# Design review: a minibinder against a Blautia vWA domain-containing protein

Target sequence: MEKSTNTSESSDIPEFICVLDRSLSMYGREKTIIQSFNRWLEEQQKNSEEALVTVALCNEKCELLYSRMPIQYIKKMDSFSYYVKGHTAYLDAVDEVLSLICRFQSESRTNRSQVLFFMVTDGLDNSSTRVKKKELEERIEVFCDRGWEVLFGGKDIASEFREASDMFLEMRKHKTNLQNYLLR

Starting binder: VSITFSKESLRQFALLSTDEALDLLGLPGDSGDARTRARQVAAALDAYRSGEIDIDTLYERFNRIFEQ

Modelled complex:
């Protein structure tokens, strides 16, 4: 019987966490969301290296379309998976997604220091008063101190998804180069 | 705000081995709660893979496991 676990290089599997507002505030943006996500996915799946993807679709409830799923199992989005409904509680939903992912990471055999967190909402600029924006900002600072990269979107969704694609592709490659750098 | 796993994510978990699915859900530990959830997840996925239950039933069972 072999000892199979001692030499794994699993400590830096990159994670993409995409939280998409699906409330009525996103009406009219559905096609752009779907097309932009699918283009992002196509670019990422050209790379055979491991990566985990979370896609959360949020209004007053939060549905995990994918939860820490290996990127090669992610399917293209369509109007059955992404549609607008309901009211915005996306700050509470983002907070819940962050808590869930943190719990899964802390219990998993894989160590996650490389996360790109991408939040897309048209409602952030409608920050009407009683929303917990300050609490979310404080929470996000904690994750940035842990090394997370955070990207906010909603103004130019196609451009923001392209930025997320470039950032995540770079993230997936740079950990290998760090090891080589340290050997010099 | 409540969090649910979509039917699509559950179909994908059913394509993974049970050990892989449990690892991604953070259930490899020895705590009594984690062990109980792991058994419940494994049973639900097995029932779905065998055709004993459909995706709608899997959705209800799976999400109930994580309501706590």
């Amino acid at each position: 019987m072999e000892k199979s676990t001692n030499t794994s290089e699993s400590s830096d599997i990159p994670e993409f966490i995409c939280v998409l507002d699906r409330s009525l505030s996103m009406y009219g943006r559905e096609k752009t969301i779907i097309q932009s996500f699918n283009r992002w996915l196509e670019e990422q799946q050209k790379n055979s290296e491991e990566a985990l993807v979370t896609v959360a679709l949020c209004n007053e409830k939060c549905e995990l379309l994918y939860s820490r799923m290996p990127i090669q199992y992610i399917k293209k989005m369509d109007s059955f998976s992404y549609y607008v409904k309901g009211h915005t509680a996306y700050l509470d939903a983002v907070d819940e997604v962050l808590s869930l992912i943190c719990r899964f990471q802390s219990e998993s055999r894989t160590n996650r220091s490389q996360v790109l967190f991408f939040m897309v909402t048209d409602g952030l600029d409608n920050s009407s008063t009683r929303v917990k924006k300050k609490e979310l900002e404080e929470r996000i600072e904690v994750f940035c101190d842990r090394g997370w990269e955070v990207l906010f979107g909603g103004k130019d969704i196609a451009s923001e998804f392209r930025e997320a694609s470039d950032m995540f592709l770079e993230m997936r490659k740079h950990k290998t180069n760090l090891q080589n750098y340290l050997l010099r | 705000v409540s969090i649910t796993f979509s039917k699509e994510s559950l179909r994908q978990f059913a394509l993974l081995s049970t050990d892989e699915a449990l690892d991604l859900l953070g259930l490899p530990g020895d705590s009594g709660d984690a062990r109980t959830r792991a058994r419940q997840v494994a049973a639900a996925l097995d029932a779905y893979r065998s055709g004993e239950i459909d995706i709608d039933t899997l959705y209800e069972r799976f999400n109930r496991i994580f309501e706590q």

All structures and outcomes here are model-based predictions, untested by experiment.

## 1. S9N

Swapping in S9N was predicted to make a stronger binder. In the first helix, S9 had offered only a backbone hydrogen bond to target L65. Asparagine packed against target L65 and Y66 and hydrogen-bonded to the S67 backbone, suggesting that its longer polar side chain better reached this strand's end. This design became the running best.

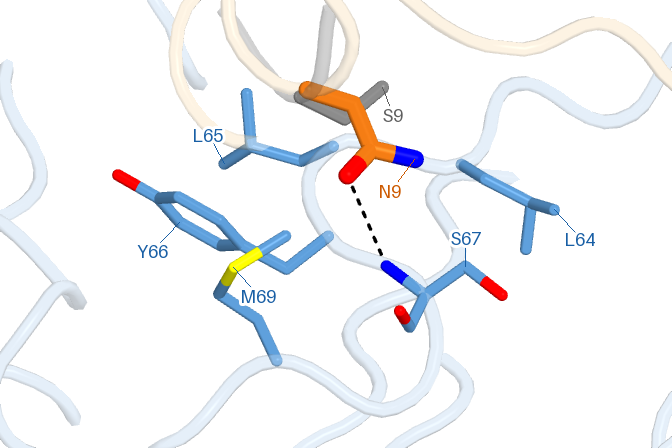
S9N beside target L65, Y66 and S67, with the old side chain gray, the new one orange and target residues blue. Dashes in these pictures mark polar contacts in a single prediction; the text follows the consensus of the predictions, so the two can differ.

## 2. I3K and E8D

Together, I3K and E8D were predicted to leave binding far less tight. The binder's strand residue I3 had nestled among target C62, L64, E96, V97 and L100, while E8 touched target Y66 and formed a salt bridge with K75. The variant could not be placed reliably. Burying lysine in a largely hydrophobic patch was a plausible cause, though the shorter aspartate may have contributed.

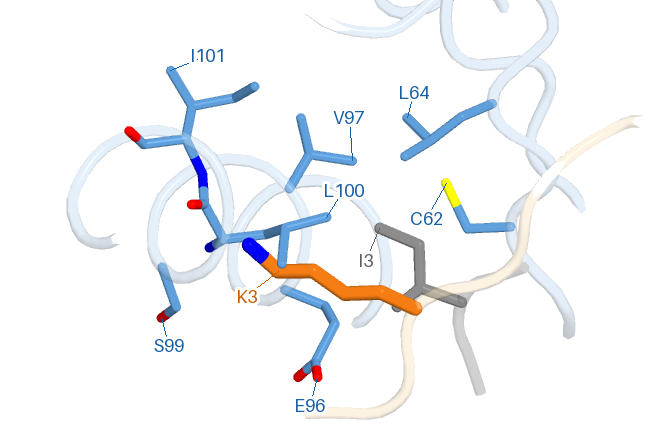
I3K laid onto the earlier design's pose, near target L64, V97 and L100.

## 3. E8W and G26W

Following E8W and G26W, modelled binding was far weaker, with no dependable bound arrangement. E8W removed the charge paired with target K75. G26W put a large ring in a binder loop that had only grazed target F104, E107 and S108. Either substitution could have been responsible, and neither was kept.

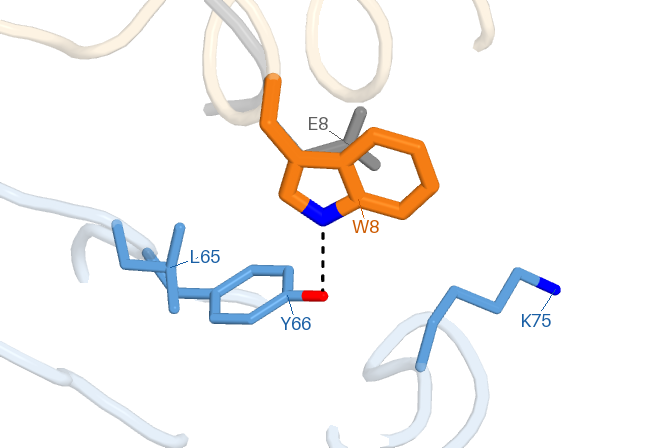
E8W beside target L65, Y66 and K75.

## 4. F5W

Introducing F5W gave a weaker predicted binder than the running best. From the binder's strand, F5 had contacted target L64, S67 and F104. Tryptophan kept L64 and F104 but exchanged S67 for L100, so the larger ring may have fitted less comfortably between the target's strand and helix.

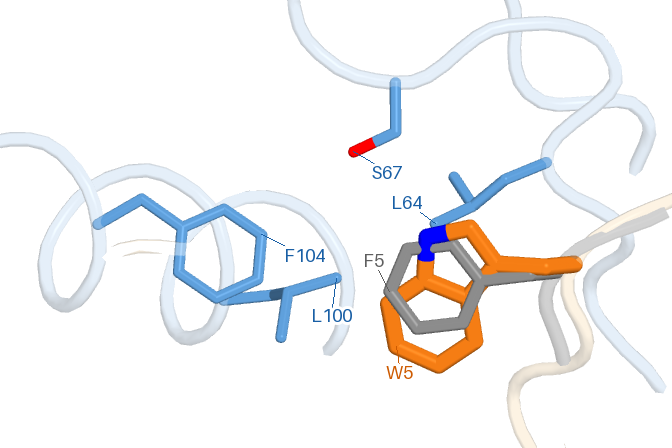
F5W among target L64, S67, L100 and F104.

## 5. L24E

L24E was expected to leave the binder holding the target far less tightly. In the second helix, L24 had rested against target L52 and P70. Glutamate kept the L52 contact and a backbone hydrogen bond to target R68, but packed against R68 instead of P70. A charge probably suited this nonpolar surface poorly, and new contacts from binder L15 and L16 did not compensate.

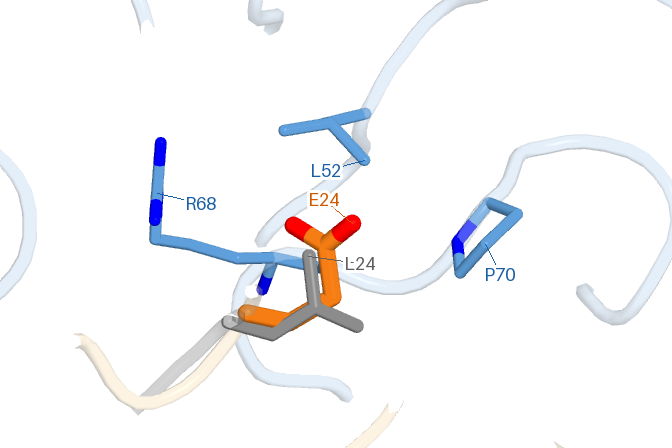
L24E beside target L52, R68 and P70.

## 6. G26H

After G26H, computed binding was far weaker. Glycine had sat lightly against target F104, E107 and S108, and the histidine variant yielded no trustworthy complex. The loop may need glycine's small size or backbone freedom, which would also fit design 3.

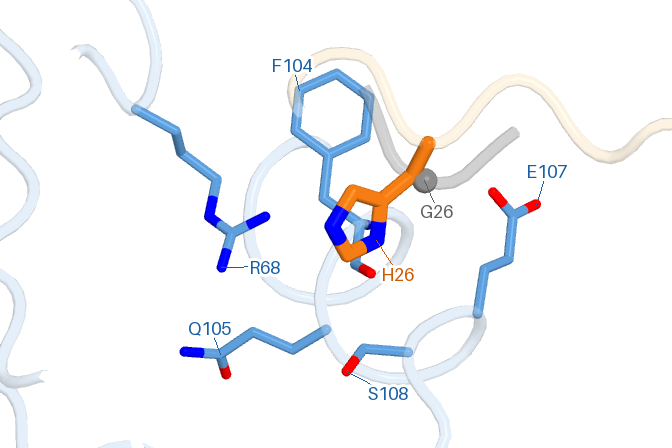
G26H near target F104, E107 and S108.

## 7. Q12H and L25Y

Swapping in Q12H and L25Y produced a weaker binder in the prediction. In the first helix, H12 kept glutamine's contact with target M69, added Y73 and K75, and hydrogen-bonded to the Y73 backbone. In the second, Y25 kept leucine's contact with target F104 and added packing and a hydrogen bond at S67. These gains did not explain the decline, and neither substitution was retained.

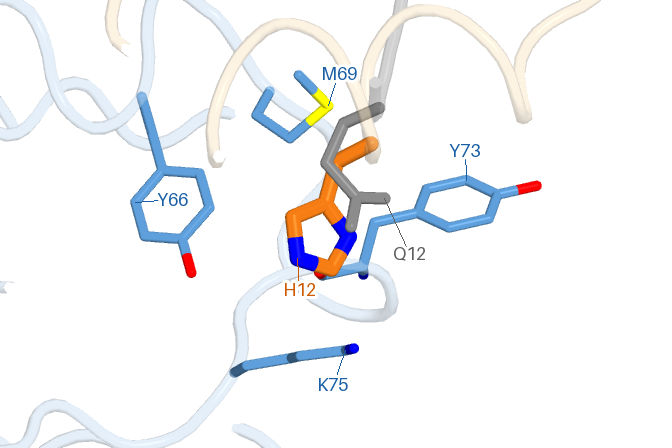
Q12H beside target M69, Y73 and K75.

## 8. N9S and L24R

N9S with L24R was predicted to leave the target less tightly bound. Restoring serine gave up asparagine's contacts with target Y66 and S67, which design 1 suggested were useful. Binder R24 lost leucine's contact with target P70 and lay against R68, adding a hydrogen bond to its backbone but bringing like charges together. Arginine's share of the loss could not be separated from the reversion's.

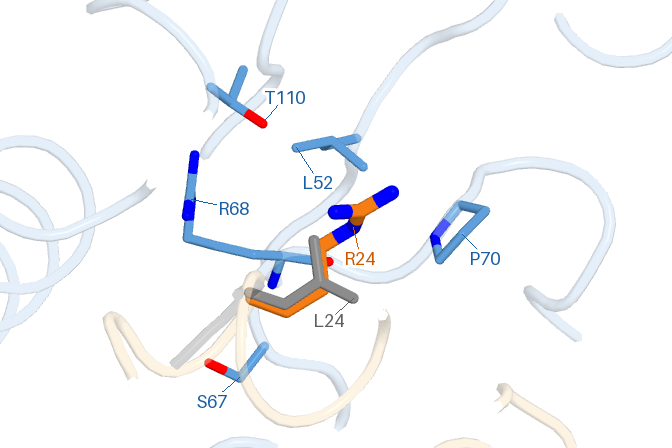
L24R near target L52, R68 and P70.

## 9. L25V

Following L25V, the design was computed to bind more weakly. Both side chains touched target F104, so the contacts alone did not explain the difference. Valine's shorter reach or lower helix propensity may have mattered.

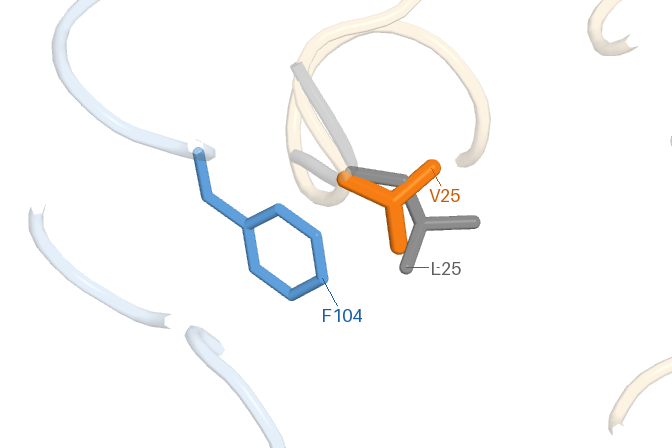
L25V beside target F104.

## 10. I3M and L25A

Introducing I3M and L25A left a weaker predicted binder. Methionine kept all of isoleucine's partners, including target L64, V97 and L100, whereas alanine scarcely reached target F104. Reduced packing there would agree with design 9, although methionine's flexibility could also have carried a cost.

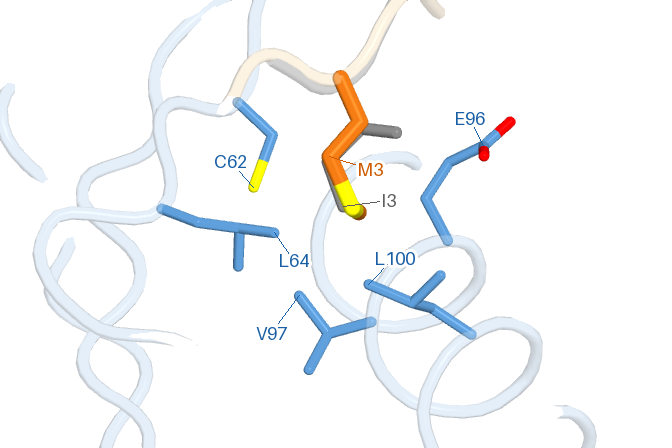
I3M among target C62, L64, E96, V97 and L100.

## 11. I3V and F5L

I3V and F5L were expected to leave binding far less tight. Binder V3 lost isoleucine's contacts with target C62 and V97, while L5 lost target F104 and only brushed L64 and S67. Shrinking both strand residues probably underfilled the hydrophobic patch, though their separate effects were unknown.

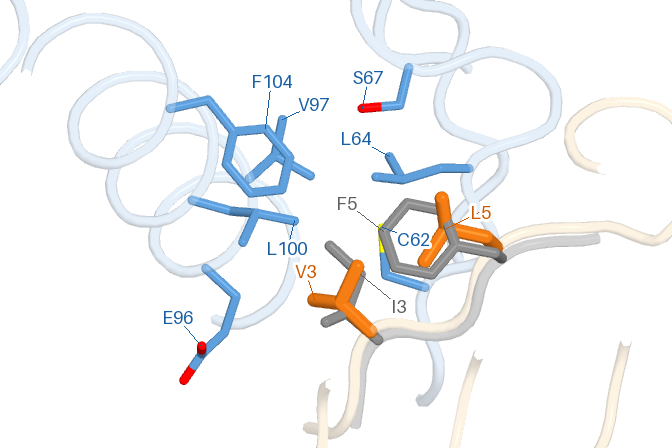
I3V and F5L near target L64, V97, L100 and F104.

## 12. L24A

With L24A, modelled binding was weaker. Alanine touched target R68 but lost leucine's packing with L52 and P70 and its backbone hydrogen bond to R68. Like glutamate and arginine, it missed P70, suggesting that leucine's nonpolar bulk was useful. The running best still carried only S9N.

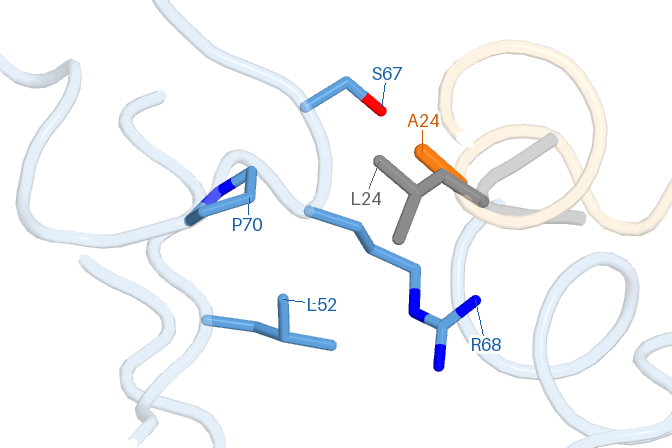
L24A beside target L52, R68 and P70.

## 13. P28S

Swapping in P28S was predicted to yield a stronger binder. The loop proline had leaned on target E107, whereas serine only skimmed E107 and R109. Elsewhere, binder D23 gained packing with target S108, and binder V1 lost target D92. Removing proline's backbone constraint may have let the neighbouring segment settle better. P28S joined S9N in the running best.

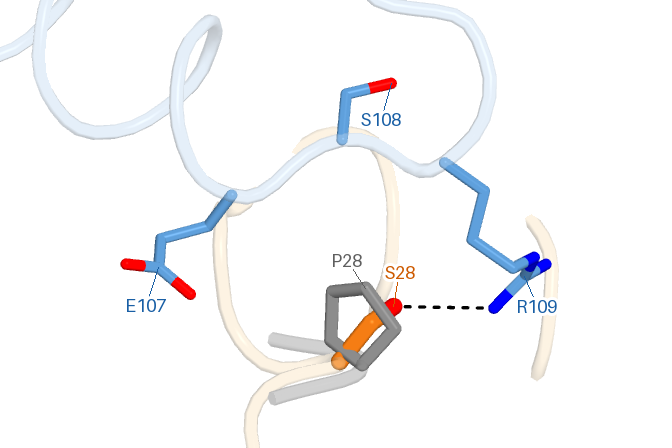
P28S near target E107, S108 and R109.

## 14. D23L

D23L was computed to leave the binder attached less tightly. From the second helix, D23 had hydrogen-bonded to target S108 and the R109 backbone and formed a salt bridge with R109. Leucine made only glancing contact with target R68 and S108, and losing those polar interactions probably accounted for the decline.

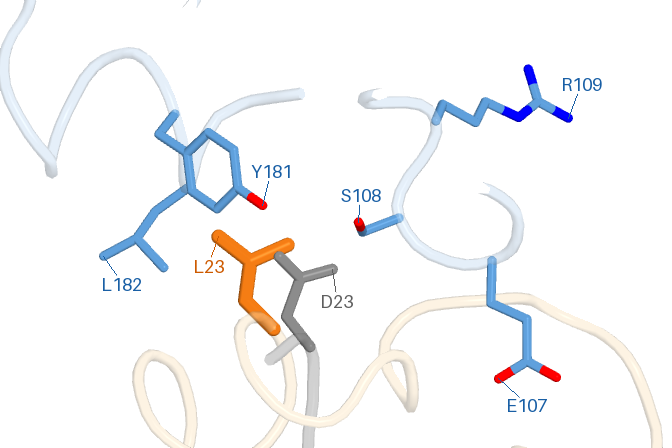
D23L beside target S108 and R109.

## 15. Q12W

Following Q12W, predicted binding was far weaker. Tryptophan kept glutamine's contacts with target M69 and Y73 and added P70. However, binder F13 lost target M69, binder L16 lost target Y73, and binder D23 lost its salt bridge to target R109. The bulky ring seemed to gain its place at the expense of other contacts.

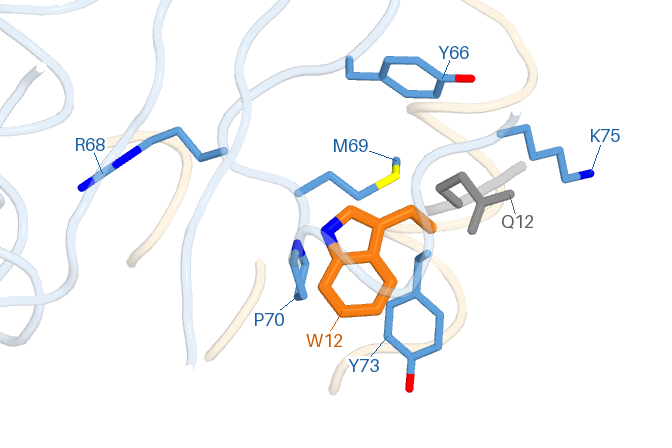
Q12W among target M69, P70 and Y73.

## 16. F13E and I65V

Introducing F13E and I65V gave a stronger predicted binder. In the first helix, E13 touched target M69 as phenylalanine had, and position 65 in the fourth helix made no lasting target contact before or after. Binder V1 gained target D92 and A93, while binder E8 gained target L65 but lost its packing and salt bridge with K75. These shifts did not clearly explain the improvement, and neither substitution could be credited alone. Both entered the running best.

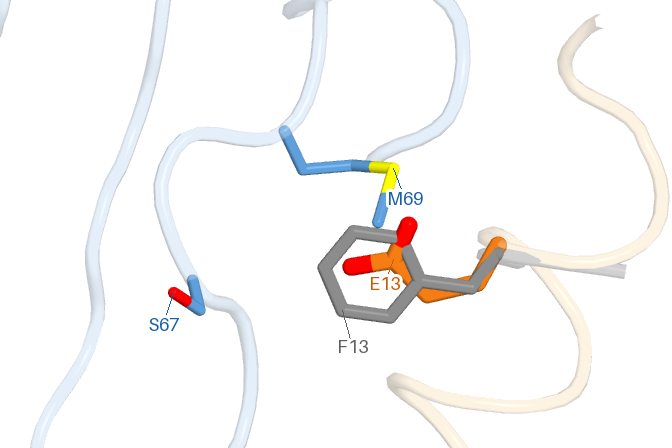
F13E beside target S67 and M69.

## The final design

The overall best design carried S9N, F13E, P28S and I65V. It was predicted to bind far better than the starting design, with a confidently modelled interface.

Final binder: VSITFSKENLRQEALLSTDEALDLLGLSGDSGDARTRARQVAAALDAYRSGEIDIDTLYERFNRVFEQ

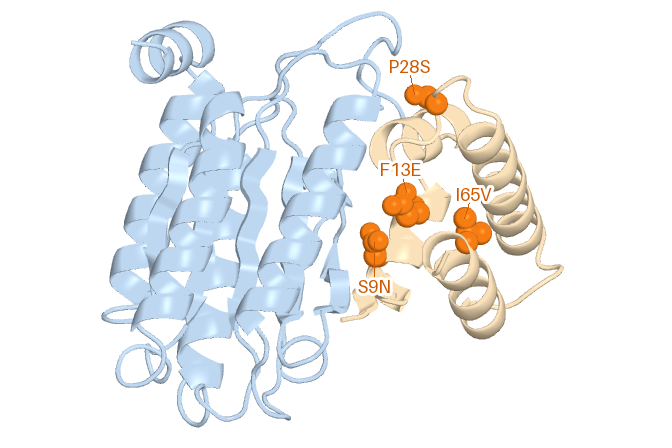
The final complex, with the target pale blue, the binder pale orange and the side chains changed by S9N, F13E, P28S and I65V as orange spheres.

## What this target wants from a binder

The predictions favored a binder strand whose S2, T4 and adjoining S6 paired through their backbones with target C62 and L64. Binder I3 and F5 filled the neighbouring hydrophobic patch of target L64, V97, L100 and F104. Every design that altered either fared worse, although position 3 was never changed alone.

Along the first helix, the predictions favored asparagine at 9 to reach the target S67 backbone, and glutamine over tryptophan at 12, beside target M69 and Y73. Position 13 did not need an aromatic ring, at least alongside I65V. In the second helix, they favored aspartate at 23 for target S108 and R109, leucine at 24 for target L52 and P70, and leucine at 25 for target F104. The following loop did best with G26 and S28, the latter hydrogen-bonding to the target E107 backbone in the final model.

On these predictions, the clearest things to avoid were a negative charge at binder position 24, bulky rings at 12 or 26, and shrinking positions 3 and 5 together.